# Redesigning a nanobody against an ArnR1-like protein

The target is an ArnR1-like winged helix-turn-helix domain-containing protein from Candidatus Thermoplasmatota.

Target sequence: MARRYRTKVTLYYEILRSVRDRGAAQPTRIMYDVNLPYSKLKEMLEEMVSKGLLAERREGKSVEYSITEEGLRLLVKLEDVLRSLRRLGLQV

Starting nanobody, numbered sequentially along the chain: EVQLVESGGGQVETGGSLRLSCQASGSTSKIHLMAWFRQRPGKEREFVATILTEDGLTTYGSSVKGRFTISRDNAKSTVYLQMNSLKPEDTAVYYCYAAVRTLFSWGQGTQVTVSS

Folding the sequences together gives this model.
Amino acid sequence: MARRYRTKVTLYYEILRSVRDRGAAQPTRIMYDVNLPYSKLKEMLEEMVSKGLLAERREGKSVEYSITEEGLRLLVKLEDVLRSLRRLGLQV
Amino acid sequence: EVQLVESGGGQVETGGSLRLSCQASGSTSKIHLMAWFRQRPGKEREFVATILTEDGLTTYGSSVKGRFTISRDNAKSTVYLQMNSLKPEDTAVYYCYAAVRTLFSWGQGTQVTVSS
Repeated sequence: MARRYRTKVTLYYEILRSVRDRGAAQPTRIMYDVNLPYSKLKEMLEEMVSKGLLAERREGKSVEYSITEEGLRLLVKLEDVLRSLRRLGLQV
Repeated sequence: EVQLVESGGGQVETGGSLRLSCQASGSTSKIHLMAWFRQRPGKEREFVATILTEDGLTTYGSSVKGRFTISRDNAKSTVYLQMNSLKPEDTAVYYCYAAVRTLFSWGQGTQVTVSS
């Protein structure tokens, strides 16, 4: 079931984690991991590529995403921060 | 073009330790990230650990955190996986992974078998 009220920060974290955990990930795999509609996920992936957090690789009609250095740095920071906020009972 | 060669796999008893190595060769100067993944029998490949080459930042999969340590030797373009407190559930083929800009390479894998 879809999660209610995930912040954009939490969605970035989940997408970065999905891509790191797979090494390189097609949108359908990320969609499964994050439980987002395709159009929303595509919008966020394009944004994250433009911000240098993910790298896009096209081969024929398929596309894959991999995590960049800046993406991994953000993932680590977000994991620590989100864990701390949740431990304090804050909703993110 | 990056080639990855894993070594250090083998058989060990529960509770034991192993150290895996992965040496990168070829166009290694732009490798920004190296990692270990594993594939257990009948399961999908899963993330184990990753390290950034520039500053050594590491992250781990939840099932290995606290037991496994990824490290690297900058001069040798080599990444290591120290595996302690091994369990039968850690039995898998372990794959090295390297990312270079938008490209990535996988090694052929090394078998780790943890017996009871």

All structures and binding effects here are computed predictions, not experimental findings.

1. Problem: In the binder's CDR1 loop, L33 grazes target I67 and L72. Does L33Y make a better binder? Solution: Yes, it is predicted to, and the replacement is kept. Tyrosine packs against both residues and hydrogen-bonds to the I67 backbone. The larger ring probably fills space that leucine leaves open.

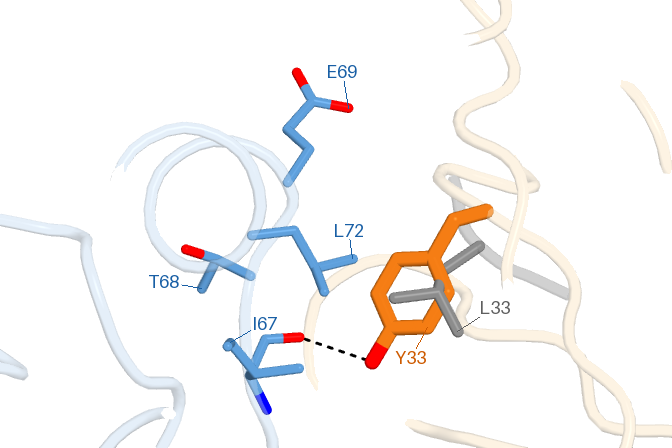
L33Y beside target I67, T68, E69 and L72, with the old side chain gray, the new one orange and target residues blue. Each close-up shows one of several predicted models, with close polar atoms joined by dashes; the text follows the consensus of the predictions, so the two can differ.

2. Problem: Binder H32 lightly touches target E69, while F104 in CDR3 rests on target A24 and R57. Do H32R and F104W strengthen or weaken the complex? Solution: They strengthen it in the model, and both are kept. R32 forms a salt bridge with E69. W104 retains the old contacts, adds target A55, E56, E64, Y65 and S66, and makes a backbone hydrogen bond to R57. Charge pairing and broader packing may both contribute.

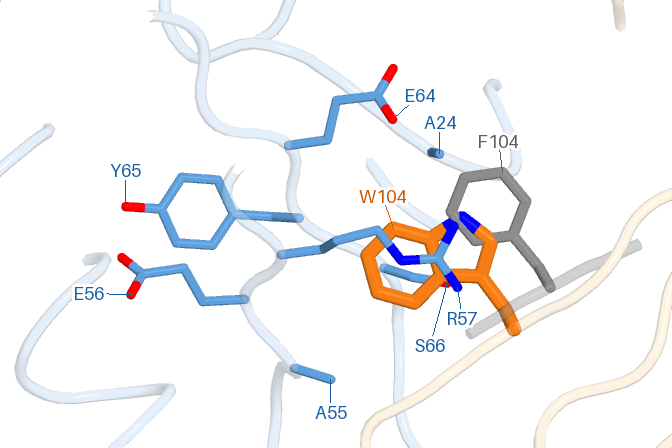
F104W with target A24, A55 to R57 and E64 to S66.

3. Problem: Binder Y33 lies against target I67, T68, E69 and L72, and L103 in CDR3 brushes target R57. Is Y33F with L103R a neutral change? Solution: Yes, predicted binding is about the same, and the best design so far stands. F33 loses I67 and its hydrogen bond but keeps the other contacts, while R103 finds no steady partner. The ring seems to matter more than its hydroxyl.

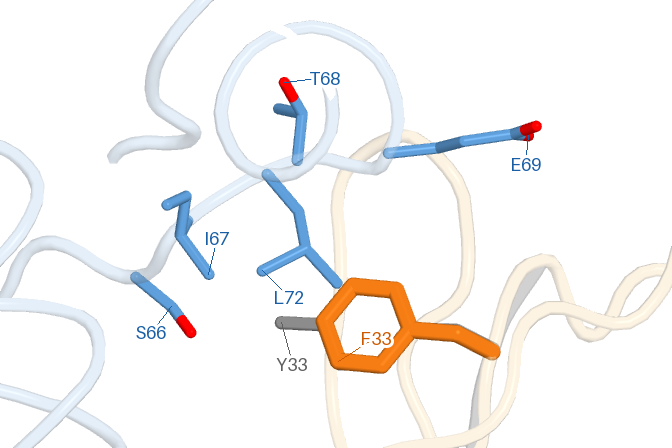
Y33F with target S66 to E69 and L72.

4. Problem: Binder K30 in CDR1 has no lasting target contact, and L103 only grazes target R57. Is K30S with L103R a gain, a loss or neutral? Solution: Neutral, by prediction, and neither is kept. S30 makes no steady contact either, and R103 just reaches R57. Both positions appear peripheral.

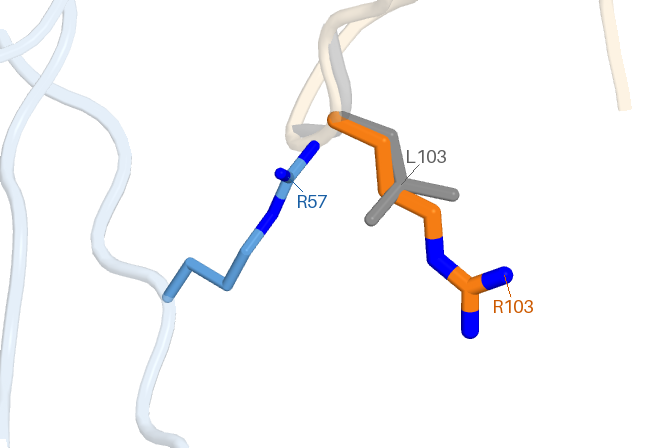
L103R with target R57.

5. Problem: L103F puts a ring where the binder's leucine skims target R57. Is this design worse than the best design so far? Solution: No, their computed binding is comparable, and leucine stays. Phenylalanine also only skims R57, so its extra bulk probably buries little new surface.

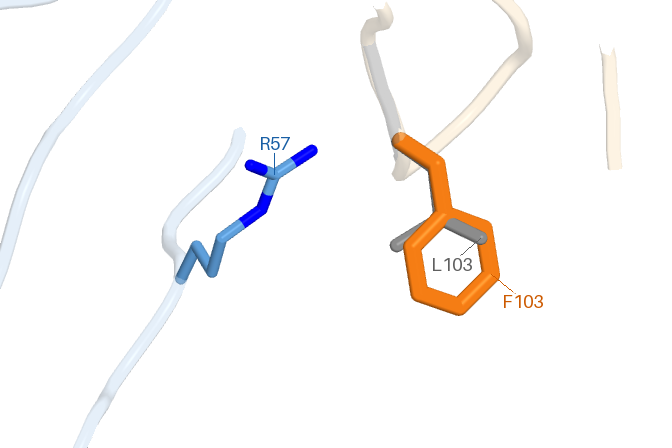
L103F with target R57.

6. Problem: Binder Y33 covers the target patch around I67, and W104 spans target A24 and the strands around R57 and Y65. Do Y33S and W104D make a better binder? Solution: No, a far worse one is predicted, and both are rejected. The binder cannot be placed with confidence, so its new contacts are unknown. Trading two large rings for small polar groups plausibly removes much of the packing.

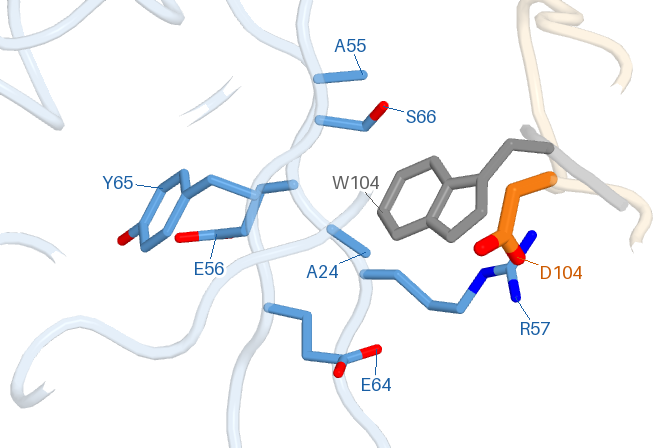
W104D with target A24, A55 to R57 and E64 to S66, the variant overlaid on the earlier design's pose.

7. Problem: In CDR3, binder Y97 hydrogen-bonds to target S66, and R101 brushes target A55 and T68. Do Y97F and R101Y strengthen or weaken the complex? Solution: They weaken the modelled complex and are dropped. F97 rests on target G23 without the hydrogen bond, while Y101 keeps the same faint contacts. The missing hydroxyl is a likely cause, though the replacements are not tested separately.

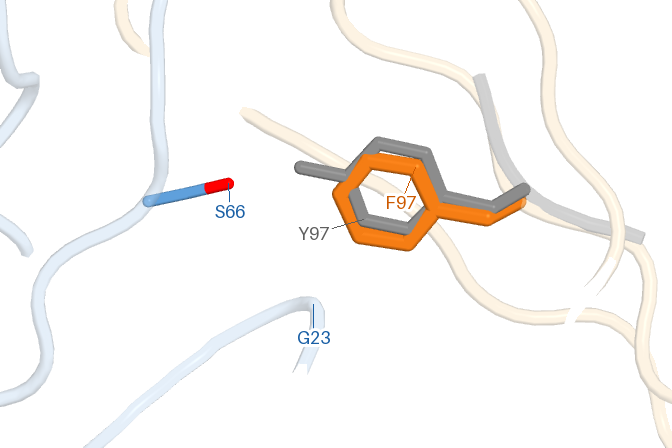
Y97F with target G23 and S66.

8. Problem: In CDR2, binder L52 packs against target E69, L72 and R73, and binder D55 forms a salt bridge with R73. In CDR3, T102 grazes target A55 and E56. Are L52F, D55Y and T102E neutral together? Solution: No, they are predicted to be highly detrimental, and none is kept. F52 touches the same residues, Y55 scarcely reaches R73, and E102 grazes only A55. The lost salt bridge may be responsible, perhaps alongside a poorer fit at 52.

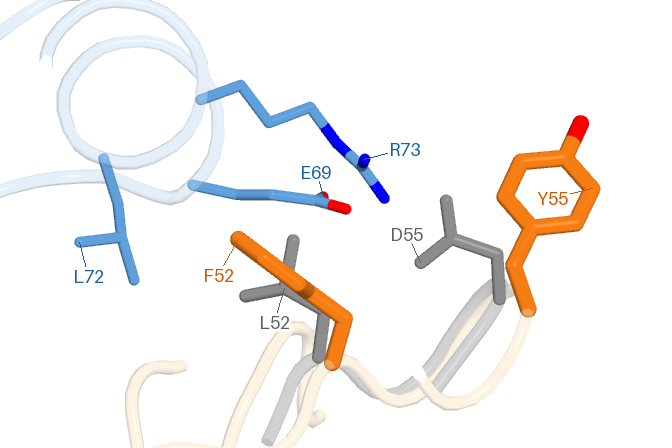
L52F and D55Y with target E69, L72 and R73.

9. Problem: Binder L57 in CDR2 makes slight contact with target R73. Is L57Y a gain, a loss or neutral? Solution: Neutral in the model, so the best design so far stands. Tyrosine settles against target V76, but that added contact brings no evident benefit.

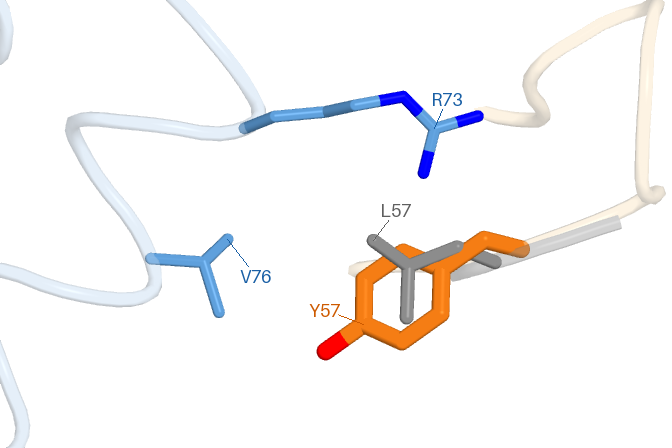
L57Y with target R73 and V76.

10. Problem: Binder L52 sits against E69, L72 and R73 of a target helix, and binder R101 skims target A55 and T68. Is a design with L52Q and R101A worse than the best design so far? Solution: Yes, predicted binding is far worse, and it is discarded. Q52 hydrogen-bonds to R73 and still meets L72 but loses E69, while A101 has no steady contact. A polar amide may suit this spot less than leucine, although R101A could share the blame.

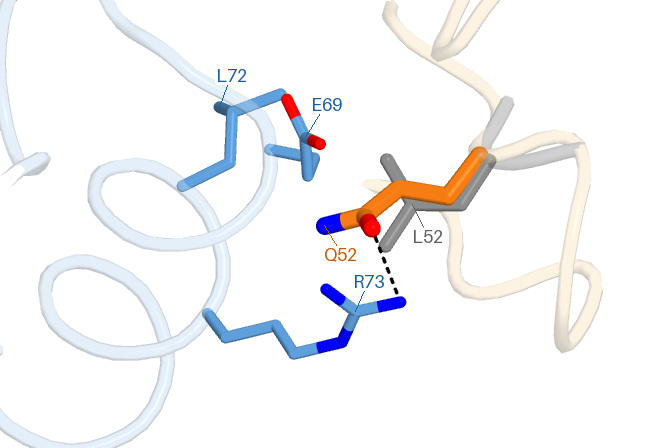
L52Q with target E69, L72 and R73.

11. Problem: Binder Y97 hydrogen-bonds to target S66. Does Y97D alone make a better binder? Solution: No, a worse one is expected, so tyrosine stays. D97 has no steady target contact. Despite some new contacts elsewhere, binder Y33 loses target E69, and binder W104 loses target A24 and E56. With the earlier Y97F design, this suggests that the position needs both reach and a hydrogen-bonding tip.

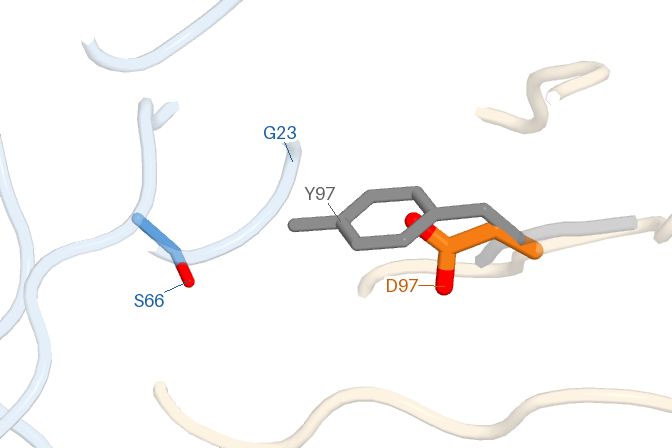
Y97D with target G23 and S66.

12. Problem: Binder Y33 and L52 cover the target surface from I67 to R73, and binder L57 grazes R73. Do Y33D, L52R and L57H strengthen or weaken the complex? Solution: They greatly weaken the predicted complex and are rejected. The binder sits differently, with D33 pairing with target R20, and R52 and H57 engaging target D21. Like charges also meet: D33 nears target E79, and R52 nears R20. The new charge pairs apparently cannot replace the original packing.

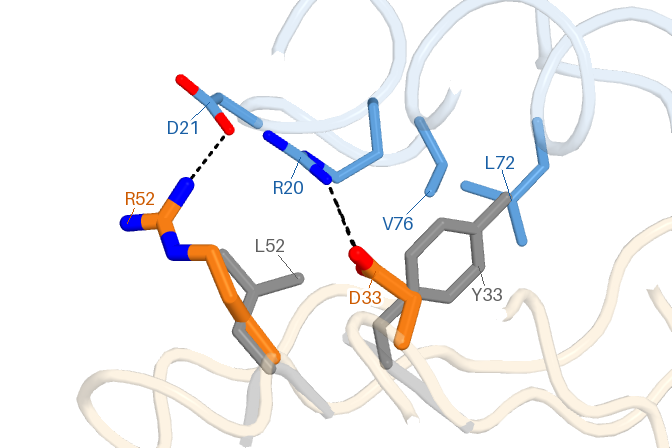
Y33D and L52R with target R20, D21, L72 and V76, the old binder overlaid on the new pose.

13. Problem: Binder Y33 hydrogen-bonds to the backbone of target I67. Binder E54 and D55 both form salt bridges with target R73, with E54 also near the like-charged target E69. Are Y33H, E54F and D55I neutral together? Solution: No, they are computed to be detrimental, and none is kept. H33 loses the hydrogen bond and its contact with E69, F54 has no steady partner, and I55 only brushes R73. Removing both acids probably hurts, and the smaller ring at 33 may too.

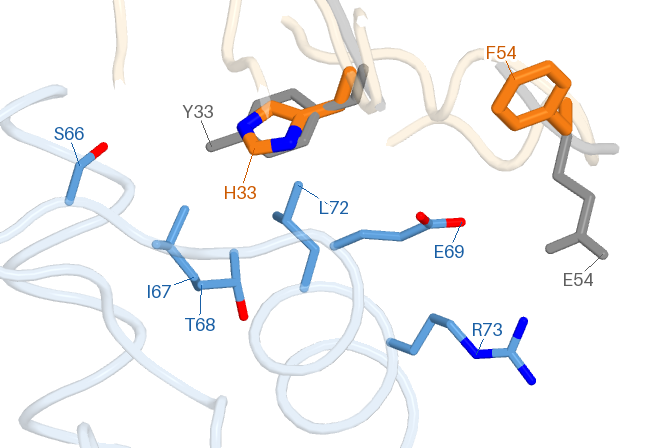
Y33H and E54F with target S66 to E69, L72 and R73.

14. Problem: Binder E54 pairs with target R73 but lies near target E69, binder L57 grazes R73, and A99 in CDR3 lacks a steady contact. Are E54A, L57Y and A99M a gain, a loss or neutral? Solution: A predicted gain, and all three are kept. A54 lightly touches E69 and R73, Y57 meets target V76, and M99 packs against target S66 and T68. Binder T102 also settles on target A55. Since L57Y alone is neutral, the benefit plausibly comes from methionine's packing, relief of repulsion at 54, or both.

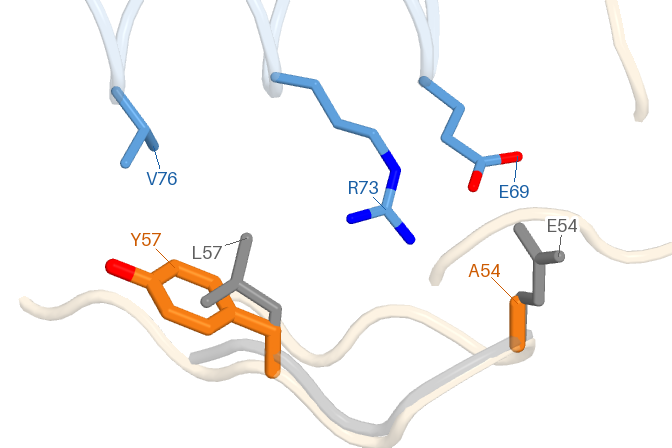
E54A and L57Y with target E69, R73 and V76.

15. Problem: Binder T28 in CDR1 has no steady contact, Y33 hydrogen-bonds to target I67, and binder L103 skims target R57. Is a design with T28V, Y33F and L103R worse than the best design so far? Solution: No, they are comparable in the model, and nothing is carried forward. V28 and R103 have no lasting partners, while F33 keeps all the packing without the hydrogen bond. Again the hydroxyl looks dispensable.

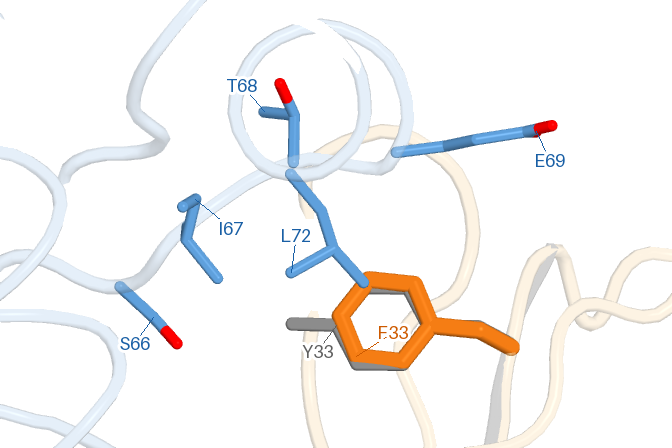
Y33F with target S66 to E69 and L72.

16. Problem: Binder R32 pairs with target E69, binder M99 rests on target S66 and T68, and binder R101 grazes T68. Do R32N, M99A and R101V make a better binder? Solution: No, the prediction is a worse one, and all are dropped. N32 loses the salt bridge, A99 loses the packing, and V101 only brushes target A55 and T68. Either loss could explain the decline, and an effect at 101 remains possible.

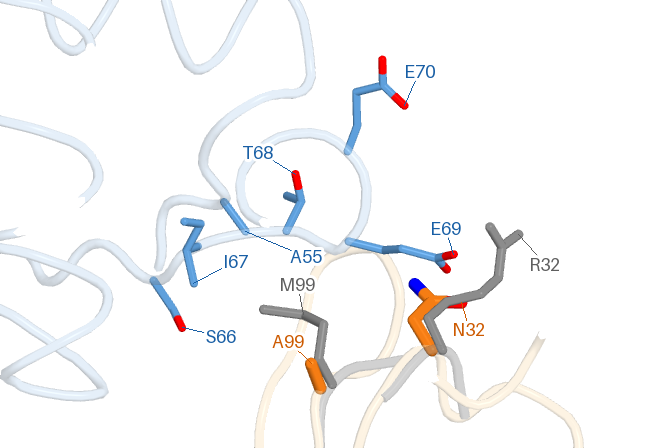
M99A and R32N with target A55 and S66 to E70.

17. Problem: Binder Y33 and W104 cover the target patches around I67 and R57, and binder T59 grazes target R20 and V76. Do Y33N, T59S and W104Q strengthen or weaken the complex? Solution: They sharply weaken it in the model and are rejected. The binder shifts, N33 has no steady contact, and Q104 makes only glancing ones. S59 hydrogen-bonds to R20, but binder Y97 loses its bond to target S66. Removing both rings is again the likely cause.

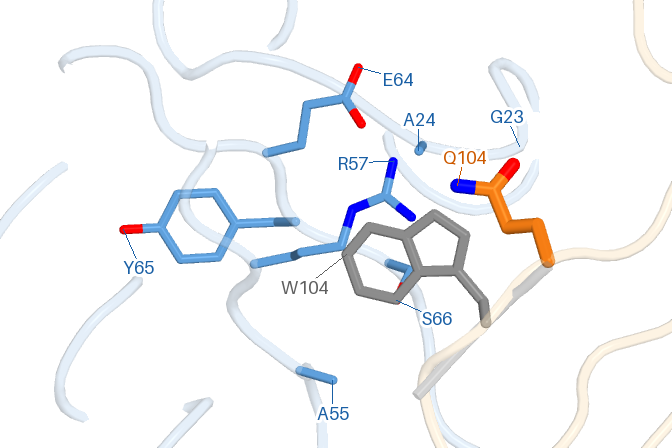
W104Q with target G23, A24, A55, R57 and E64 to S66.

18. Problem: Binder L52 now packs against target R73, with which binder D55 forms a salt bridge. Are L52E and D55Q neutral together? Solution: No, a large loss is predicted, and neither is kept. E52 takes over the salt bridge but sits against the like-charged target E69, while Q55 hardly reaches R73. Moving the acid probably adds repulsion and puts a charge where leucine fits better.

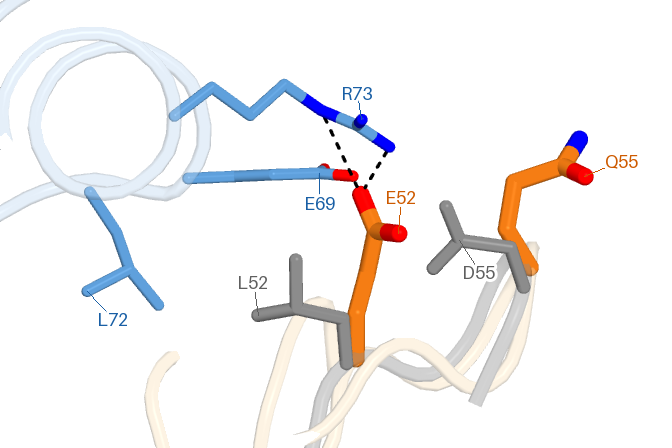
L52E and D55Q with target E69, L72 and R73.

The best design overall is design 14, carrying H32R, L33Y, E54A, L57Y, A99M and F104W. It is predicted to bind far better than the start, with a confidently modelled interface.

Final sequence: EVQLVESGGGQVETGGSLRLSCQASGSTSKIRYMAWFRQRPGKEREFVATILTADGYTTYGSSVKGRFTISRDNAKSTVYLQMNSLKPEDTAVYYCYAMVRTLWSWGQGTQVTVSS

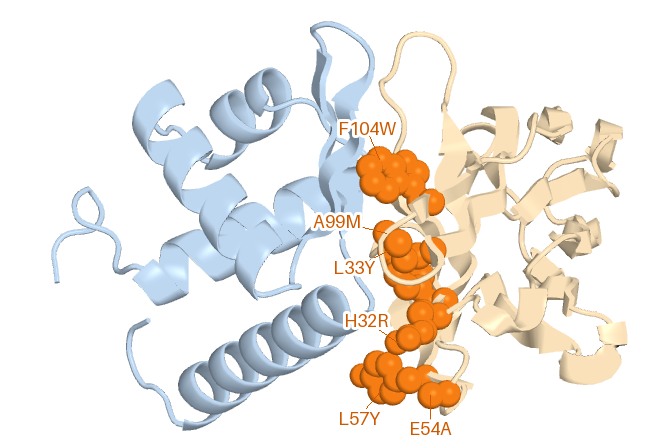
The final complex, with the target pale blue, the binder pale orange and side chains that differ from the start as orange spheres.

What, then, does this target want? The predictions favor two aromatic anchors on the binder: tyrosine or phenylalanine at 33, over target I67 and L72, and tryptophan at 104, across the target strands. They also favor binder Y97 hydrogen-bonding to target S66, with binder M99 packing alongside. On the target helix, they favor binder R32 paired with E69, and binder L52 and D55 against R73. The binder's unchanged framework residues F37, E44, R45, F47 and W106 meet the target around R20 to A24 and R29. Binder positions 28, 30, 57 and 103 tolerate the replacements in the neutral designs.

The predictions disfavor small polar residues at the anchors, loss of tyrosine at 97 or the acid at 55, and bulky, polar or charged residues at 52, including an acid beside target E69. Most of these preferences are inferred from combined replacements, with single replacements directly supporting the tyrosines at 33 and 97.